# Reshaping a helical minibinder against a Pseudomonas DUF2591 protein

Target, a DUF2591 domain-containing protein: MIELETAALEGEPLGWAVGIALGLHLEVAPPEYGNCWRTFARYRYIATERIARYNPHEDWALGGPVSEMLELSTGPAEWDRDGKCVLRRAQAKGTDVCFEHASQLVASMRAVVYARLGRTVLVPKELC

Starting binder, 63 residues: GPPSEEERRELKEKLEKIKKEAEEEGDEELRKIAEKAERILEETGRSDEGWIMFAIMMYDAKK

Predicted structure:
């Protein structure tokens, strides 16, 4: 486990941290066929135990419901000289820190991790 | 692929169970998640929607 700043989380470490923040049953899988170490969630679907990729930082189907549950304040934060949005922001209700990233999901998931786990988080070394 | 009618029925029953258990335990967060998932299942007929996955994962995590 490595301690990382929540404000610097991205990629698989961020996805893992979100799952931990929610208390999910997480597993990390070793690389296969060119894939890096990746985070999976285990859950019981009706009568069958299943495992699924857990990447809320890049999959709106996973990150959207989490964002709504925590009532995040989100939106564009900065534009370049051509008017293109280059940064987006997210802040969880009742917290004192706003997170920024080019990706709305990344900013939002950092806000989720901060709200539940604080300024730092422990992440498996294999994901880094 | 879309779930069979039997699978949708079983999933609806599970989501109702999750909602009722959350109500009994005062878990308003899980109750709201389950209610939203039920509505989406009813409206779309799909089991792979994000809210449904969220409800199931959160319920299983709280065992």
């Amino acid at each position: 486990m490595i301690e990382l700043e929540t404000a610097a989380l991205e990629g698989e470490p961020l996805g893992w941290a979100v799952g931990i923040a929610l208390g999910l049953h997480l597993e990390v899988a070793p690389p296969e066929y060119g894939n890096c170490w990746r985070t999976f969630a285990r859950y019981r679907y009706i009568a069958t135990e299943r495992i699924a990729r857990y990447n809320p930082h890049e999959d709106w189907a996973l990150g959207g419901p989490v964002s709504e549950m925590l009532e995040l304040s989100t939106g564009p934060a900065e534009w370049d000289r051509d008017g293109k949005c280059v940064l987006r922001r997210a802040q969880a209700k009742g917290t004192d820190v706003c997170f920024e990233h080019a990706s709305q999901l990344v900013a939002s998931m950092r806000a989720v991790v901060y709200a539940r786990l604080g300024r730092t988080v422990l992440v498996p070394k294999e994901l880094c | 692929g879309p779930p069979s009618e039997e699978e949708r029925r079983e999933l609806k029953e599970k989501l109702e169970k999750i909602k009722k258990e959350a109500e009994e335990e005062g878990d308003e967060e899980l109750r709201k998640i389950a209610e939203k998932a039920e509505r989406i299942l009813e409206e779309t007929g799909r089991s792979d929607e994000g809210w449904i996955m969220f409800a199931i994962m959160m319920y299983d995590a709280k065992k």

The target's site combines a strand and loop region around Tyr43, Tyr45 and Ile46, an edge formed by Leu22 to His25, and a helical patch carrying Pro65, Val66 and Met69. Binder helix 1 lies by target Tyr45, helix 2 reaches Met69, and helix 3 spans the site.

All structures and changes in binding here are computed, not measured. Each mutant is compared with the working design, initially the starting binder.

## L11M and M58V

With L11M and M58V, the complex is predicted to form less readily. Binder Met11 keeps leucine's contact with target Tyr45 and adds Ile46. In helix 3, Val58 loses methionine's contact with target Leu22 and only grazes Leu24. The shorter reach may be the cost, though the swaps are not separated.

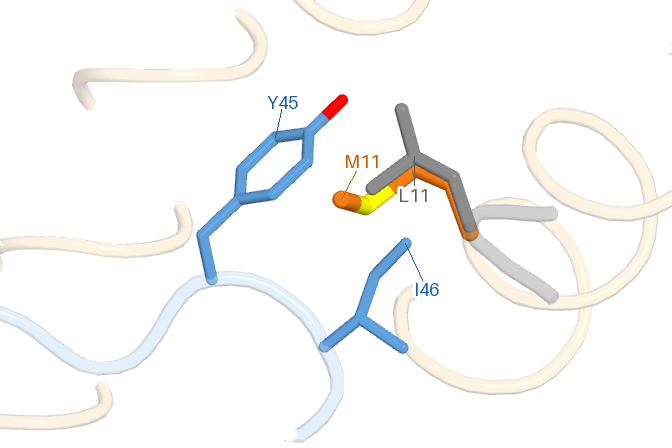
L11M beside target Tyr45 and Ile46, with the old side chain gray, the new one orange and target residues blue. Throughout, dashed lines are the polar contacts of just the one model drawn; the discussion ignores those that don't recur across predictions.

## L11R, F54M, M57A and A61V

Predicted binding deteriorates sharply after L11R, F54M, M57A and A61V. Binder Met57 nestles among target Leu24, Ala41, Tyr43 and Tyr54, and alanine probably leaves that space unfilled. Binder Arg11 brings positive charge near target Arg50, while Val61 shifts from target Leu24 to Gly23. Binder Met54 retains contact with the helical patch.

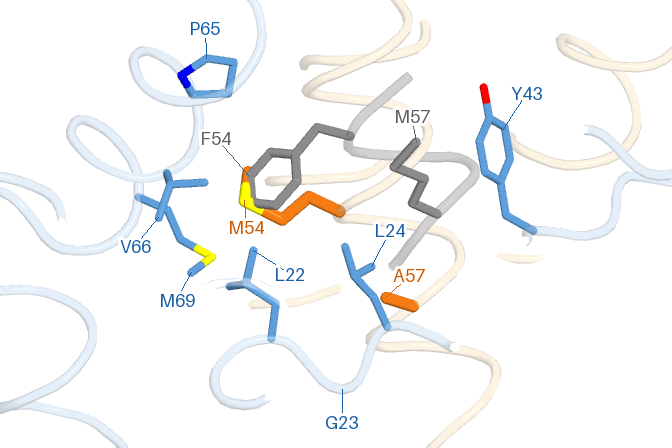
F54M and M57A with target Leu22, Leu24, Tyr43, Pro65, Val66 and Met69.

## A61G

Introducing A61G increases predicted affinity. The binder gives up alanine's contact with target Leu24, but its Met58 now reaches that leucine, and its Asp60 hydrogen-bonds to the backbone of target Arg44. Removing the methyl group may let the end of helix 3 settle closer. This mutant becomes the working design.

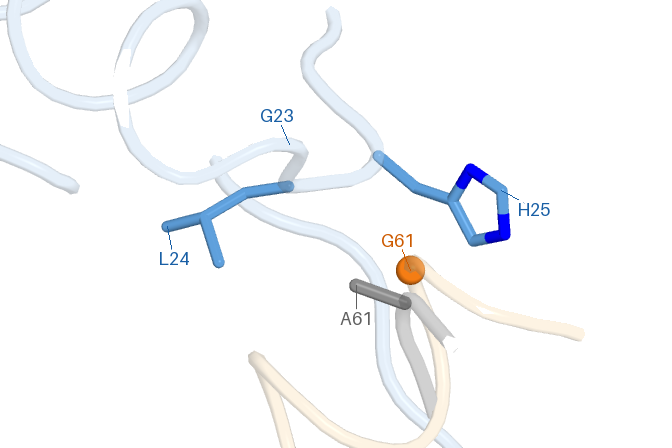
A61G beside target Gly23, Leu24 and His25.

## E21D and S47A

No real effect on affinity is expected from E21D with S47A. Binder position 21 has no steady partner either way. Binder Ala47 still rests against target Tyr45 but cannot make serine's hydrogen bond, which therefore seems dispensable. Neither swap is kept.

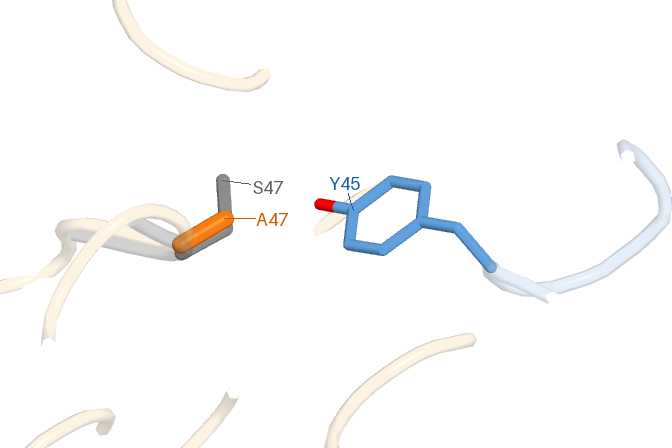
S47A beside target Tyr45.

## G50L and K63N

Under G50L and K63N, modelled binding is severely impaired. Binder Gly50, in helix 3, only skims target Ala61 and Pro65. Leucine presses against that alanine, and binder Met57 loses target Tyr54, suggesting that the added bulk displaces the helix. Binder Asn63 also drops lysine's faint contact with target His25.

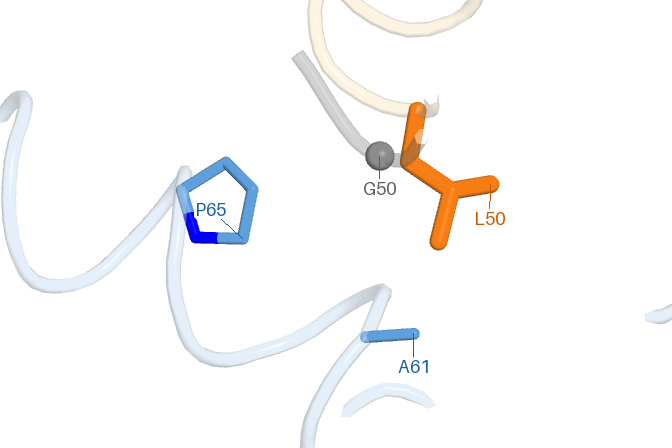
G50L beside target Ala61 and Pro65.

## F54L

The predicted outcome of F54L is no real change in binding. Binder Leu54 keeps target Pro65 and Val66 but falls short of Leu22 and Met69. An aromatic ring appears unnecessary on this nonpolar patch. The working design stays as it is.

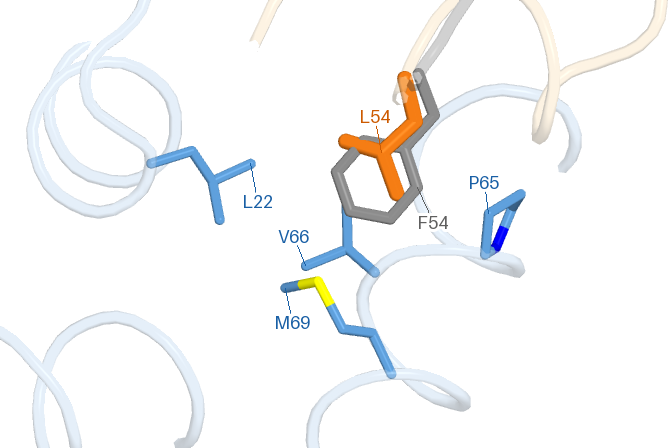
F54L with target Leu22, Pro65, Val66 and Met69.

## E7M and L11K

If the binder takes E7M and L11K, the complex is expected to form less readily. Binder Met7 cannot replace glutamate's hydrogen bond to target Tyr45, though Lys11 still lies against the ring. Hydrogen bonds from binder Ser47 to Tyr45 and from binder Lys14 to the target Arg44 backbone also disappear, so helix 1 may be less well anchored.

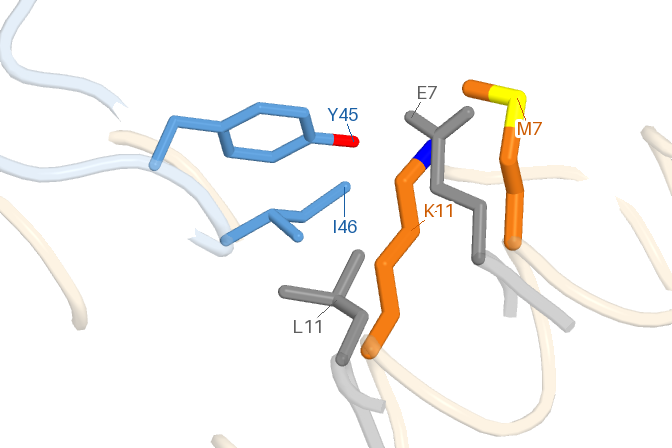
L11K and E7M beside target Tyr45 and Ile46.

## E10L, I33V, F54L and K63Q

Computed binding improves after E10L, I33V, F54L and K63Q. Binder Leu10 offers target Ile46 a nonpolar partner in place of a charged one. Binder Val33 keeps target Met69, and binder Met58 moves there from Leu22 and Leu24. Binder Gln63 has no steady contact. F54L alone is neutral, so the gain presumably needs at least one other swap, plausibly E10L. All four are carried forward.

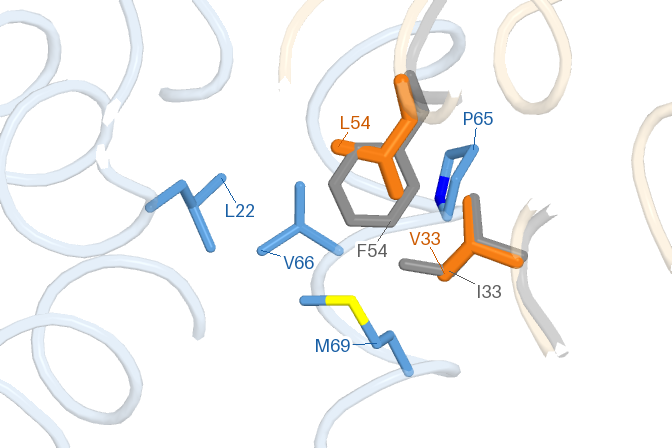
F54L and I33V with target Leu22, Pro65, Val66 and Met69.

## K36A and M53W

Introducing K36A and M53W leaves predicted affinity essentially unchanged. Binder Ala36 loses a marginal contact with target Glu68. Binder Trp53 leans on target Leu62, which methionine only brushes, along with Tyr43 and Ala52. The larger side chain brings no evident benefit, and neither swap is kept.

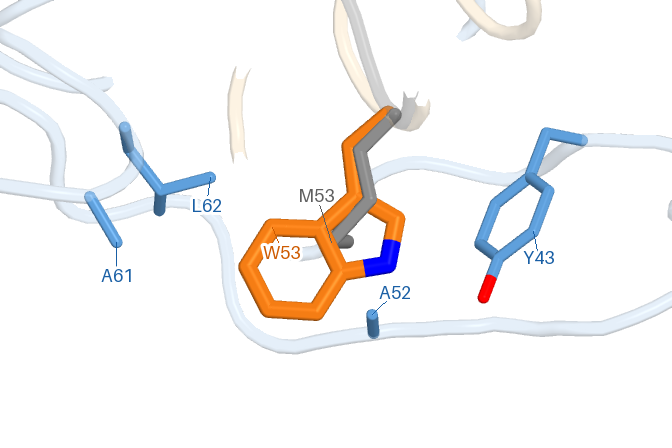
M53W with target Tyr43, Ala52, Ala61 and Leu62.

## E7D, L10F, S47T and G50N

The expected effect of E7D, L10F, S47T and G50N on affinity is strongly detrimental. The shorter binder Asp7 loses target Tyr45 and meets Ile46 instead. Binder Phe10 stays on Ile46, and Thr47 hydrogen-bonds to Tyr45. Binder Asn50 bonds to the backbone of target Ala61 but, like leucine, may crowd the helix. New polar contacts, including a salt bridge from binder Lys36 to target Glu68, do not compensate.

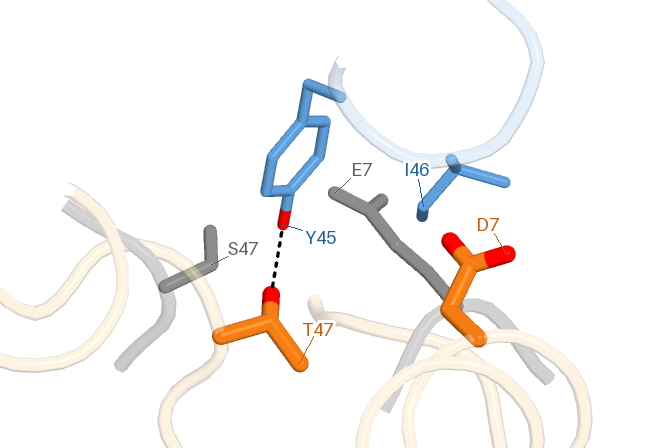
E7D and S47T beside target Tyr45 and Ile46.

## E49D and L54M

Under E49D and L54M, predicted binding is improved. Binder Met54 holds target Pro65 and Val66 and regains Met69, while binder Met53 settles against target Tyr43. This comes despite lost hydrogen bonds from binder Ser47 and Asp60. Methionine's flexible reach is a plausible cause, although Asp49, in a binder loop without steady target contact, could act indirectly. Both swaps enter the working design.

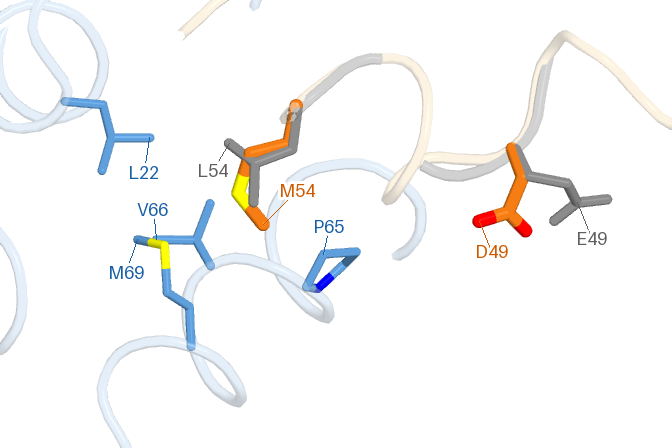
L54M and E49D with target Leu22, Pro65, Val66 and Met69.

## L10V, L11M, E29R and M57L

The modelled outcome of L10V, L11M, E29R and M57L is a large loss of binding. Binder Arg29 replaces a salt bridge to target Arg116 with like charges in proximity. Binder Val10, Met11 and Leu57 keep their partners, but binder Glu7 and Ile56 both lose target Tyr45. Repulsion and looser packing around that tyrosine may both contribute.

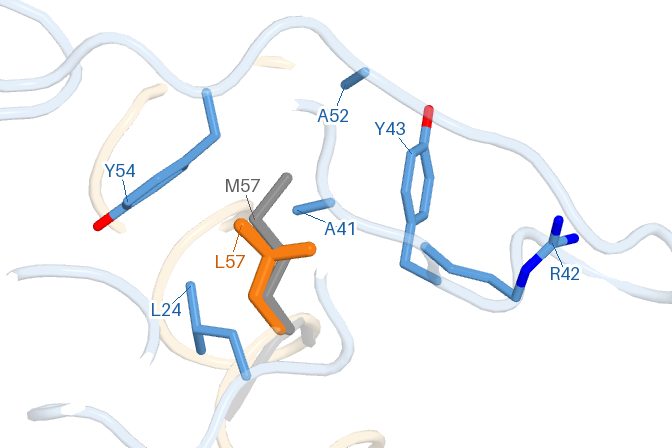
M57L among target Leu24, Ala41, Tyr43 and Tyr54.

## E29R, K36H, M54P and D60S

With E29R, K36H, M54P and D60S, the complex is predicted to form far less readily. No reliable arrangement emerges, so new contacts cannot be read. Proline at binder position 54 likely disrupts helix 3. The mutant also removes the glutamate paired with target Arg116, the aspartate lying on target Tyr43 and the lysine near target Glu68.

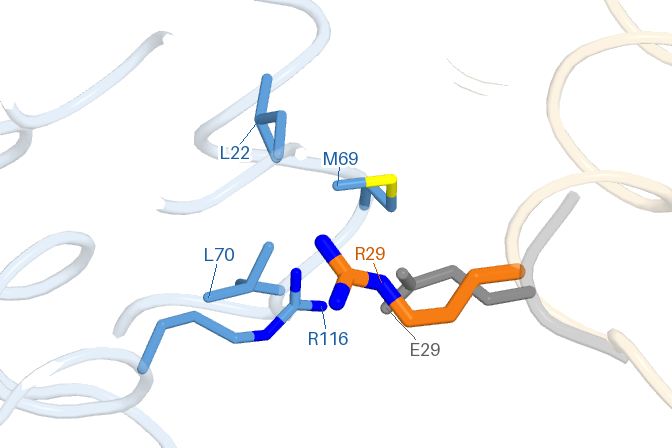
E29R, laid onto the earlier design's pose, with target Leu22, Met69, Leu70 and Arg116.

## M53Y

Predicted binding remains comparable after M53Y. Binder Tyr53 makes only light contact with target Tyr43 and Leu62, while binder Asp60 recovers its bond to the target Arg44 backbone. As with tryptophan, a ring here seems tolerated without helping. The working design keeps methionine.

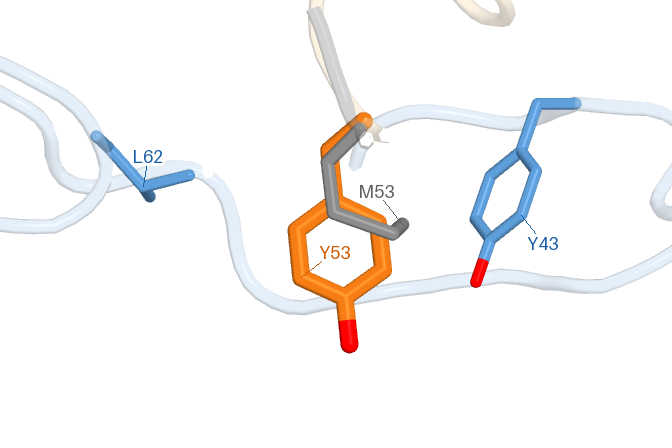
M53Y beside target Tyr43 and Leu62.

## E29K

Introducing E29K leaves computed affinity about the same. Binder Lys29 gives up the salt bridge to target Arg116, but still lies against Met69 and hydrogen-bonds to its backbone. Losing the bridge is therefore unlikely, by itself, to explain the E29R mutants. The swap is not kept.

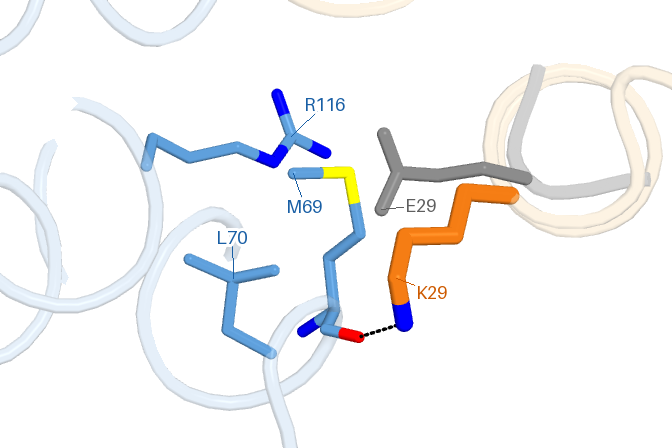
E29K with target Met69, Leu70 and Arg116.

## E7Q and M54K

The expected effect of E7Q and M54K on affinity is heavily detrimental. The binder adopts a different pose, with Gln7 against target Tyr33 and Lys54 against target Ile51. Burying a charge on the nonpolar helical patch would be costly and may drive the move, though E7Q is not tested alone.

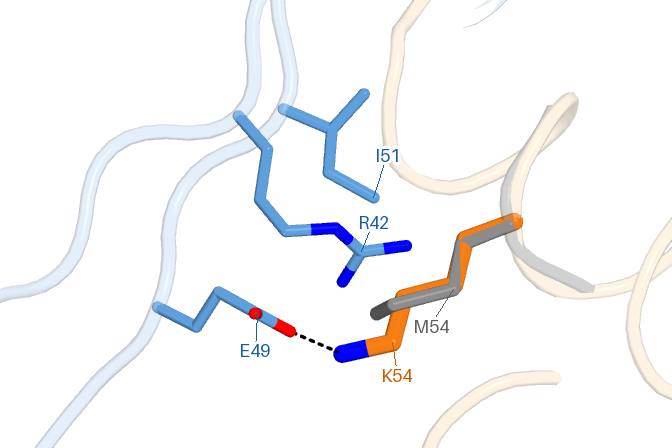
M54K, with the old binder laid onto the new pose, beside target Arg42, Glu49 and Ile51.

## E29Y

Under E29Y, predicted binding is preserved. Binder Tyr29 trades the salt bridge to target Arg116 for nonpolar contact with Leu70 and keeps Met69, apparently an even exchange. The working design retains glutamate.

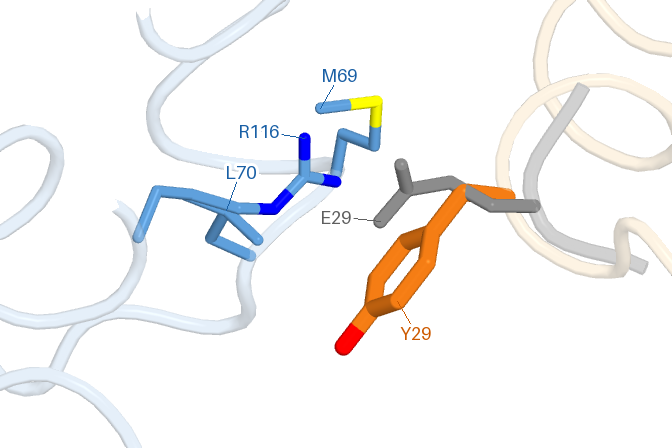
E29Y with target Met69, Leu70 and Arg116.

## The final design

The best design is the one reached with E49D and L54M. Relative to the start it carries E10L, I33V, E49D, F54M, A61G and K63Q. Its predicted binding is far better, and its interface is modelled with confidence.

Final binder: GPPSEEERRLLKEKLEKIKKEAEEEGDEELRKVAEKAERILEETGRSDDGWIMMAIMMYDGKQ

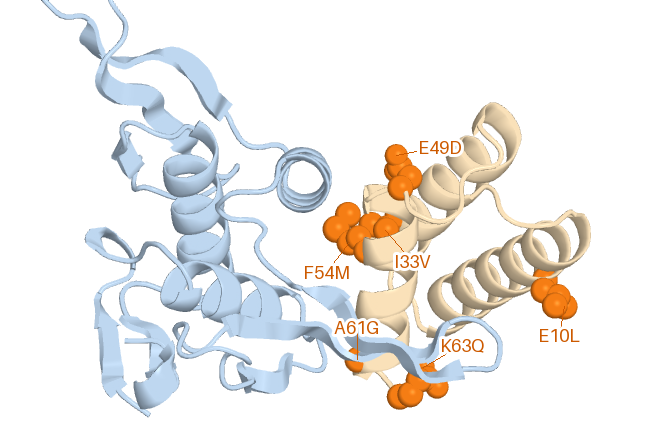
The whole final complex, target pale blue and binder pale orange, with side chains that differ from the start as orange spheres.

## What this target wants

The predictions favor a nonpolar face on binder helix 3. Trp51 covers target Pro65 and Glu68, Met54 spans the helical patch, Ile56 meets Tyr43 and Tyr45, Met57 fills the space between Leu24 and Tyr43, and Met58 reaches Leu24 and Met69. Binder position 54 also accepts phenylalanine or leucine. Glycine is favored at binder position 61, and probably at 50.

On helix 1, the favored set is Glu7 hydrogen-bonding to target Tyr45, Leu11 against the same ring, Leu10 on Ile46 and Lys14 at the Arg44 backbone. Binder position 29 accepts glutamate, lysine or tyrosine, each touching target Met69, and position 53 tolerates aromatic rings.

The predictions argue against proline or lysine at binder position 54, a side chain at 50, shorter residues at 57 or 58, and replacing Glu7 or Leu11. These warnings all come from mutants with several swaps, so the blame on any single one remains an inference.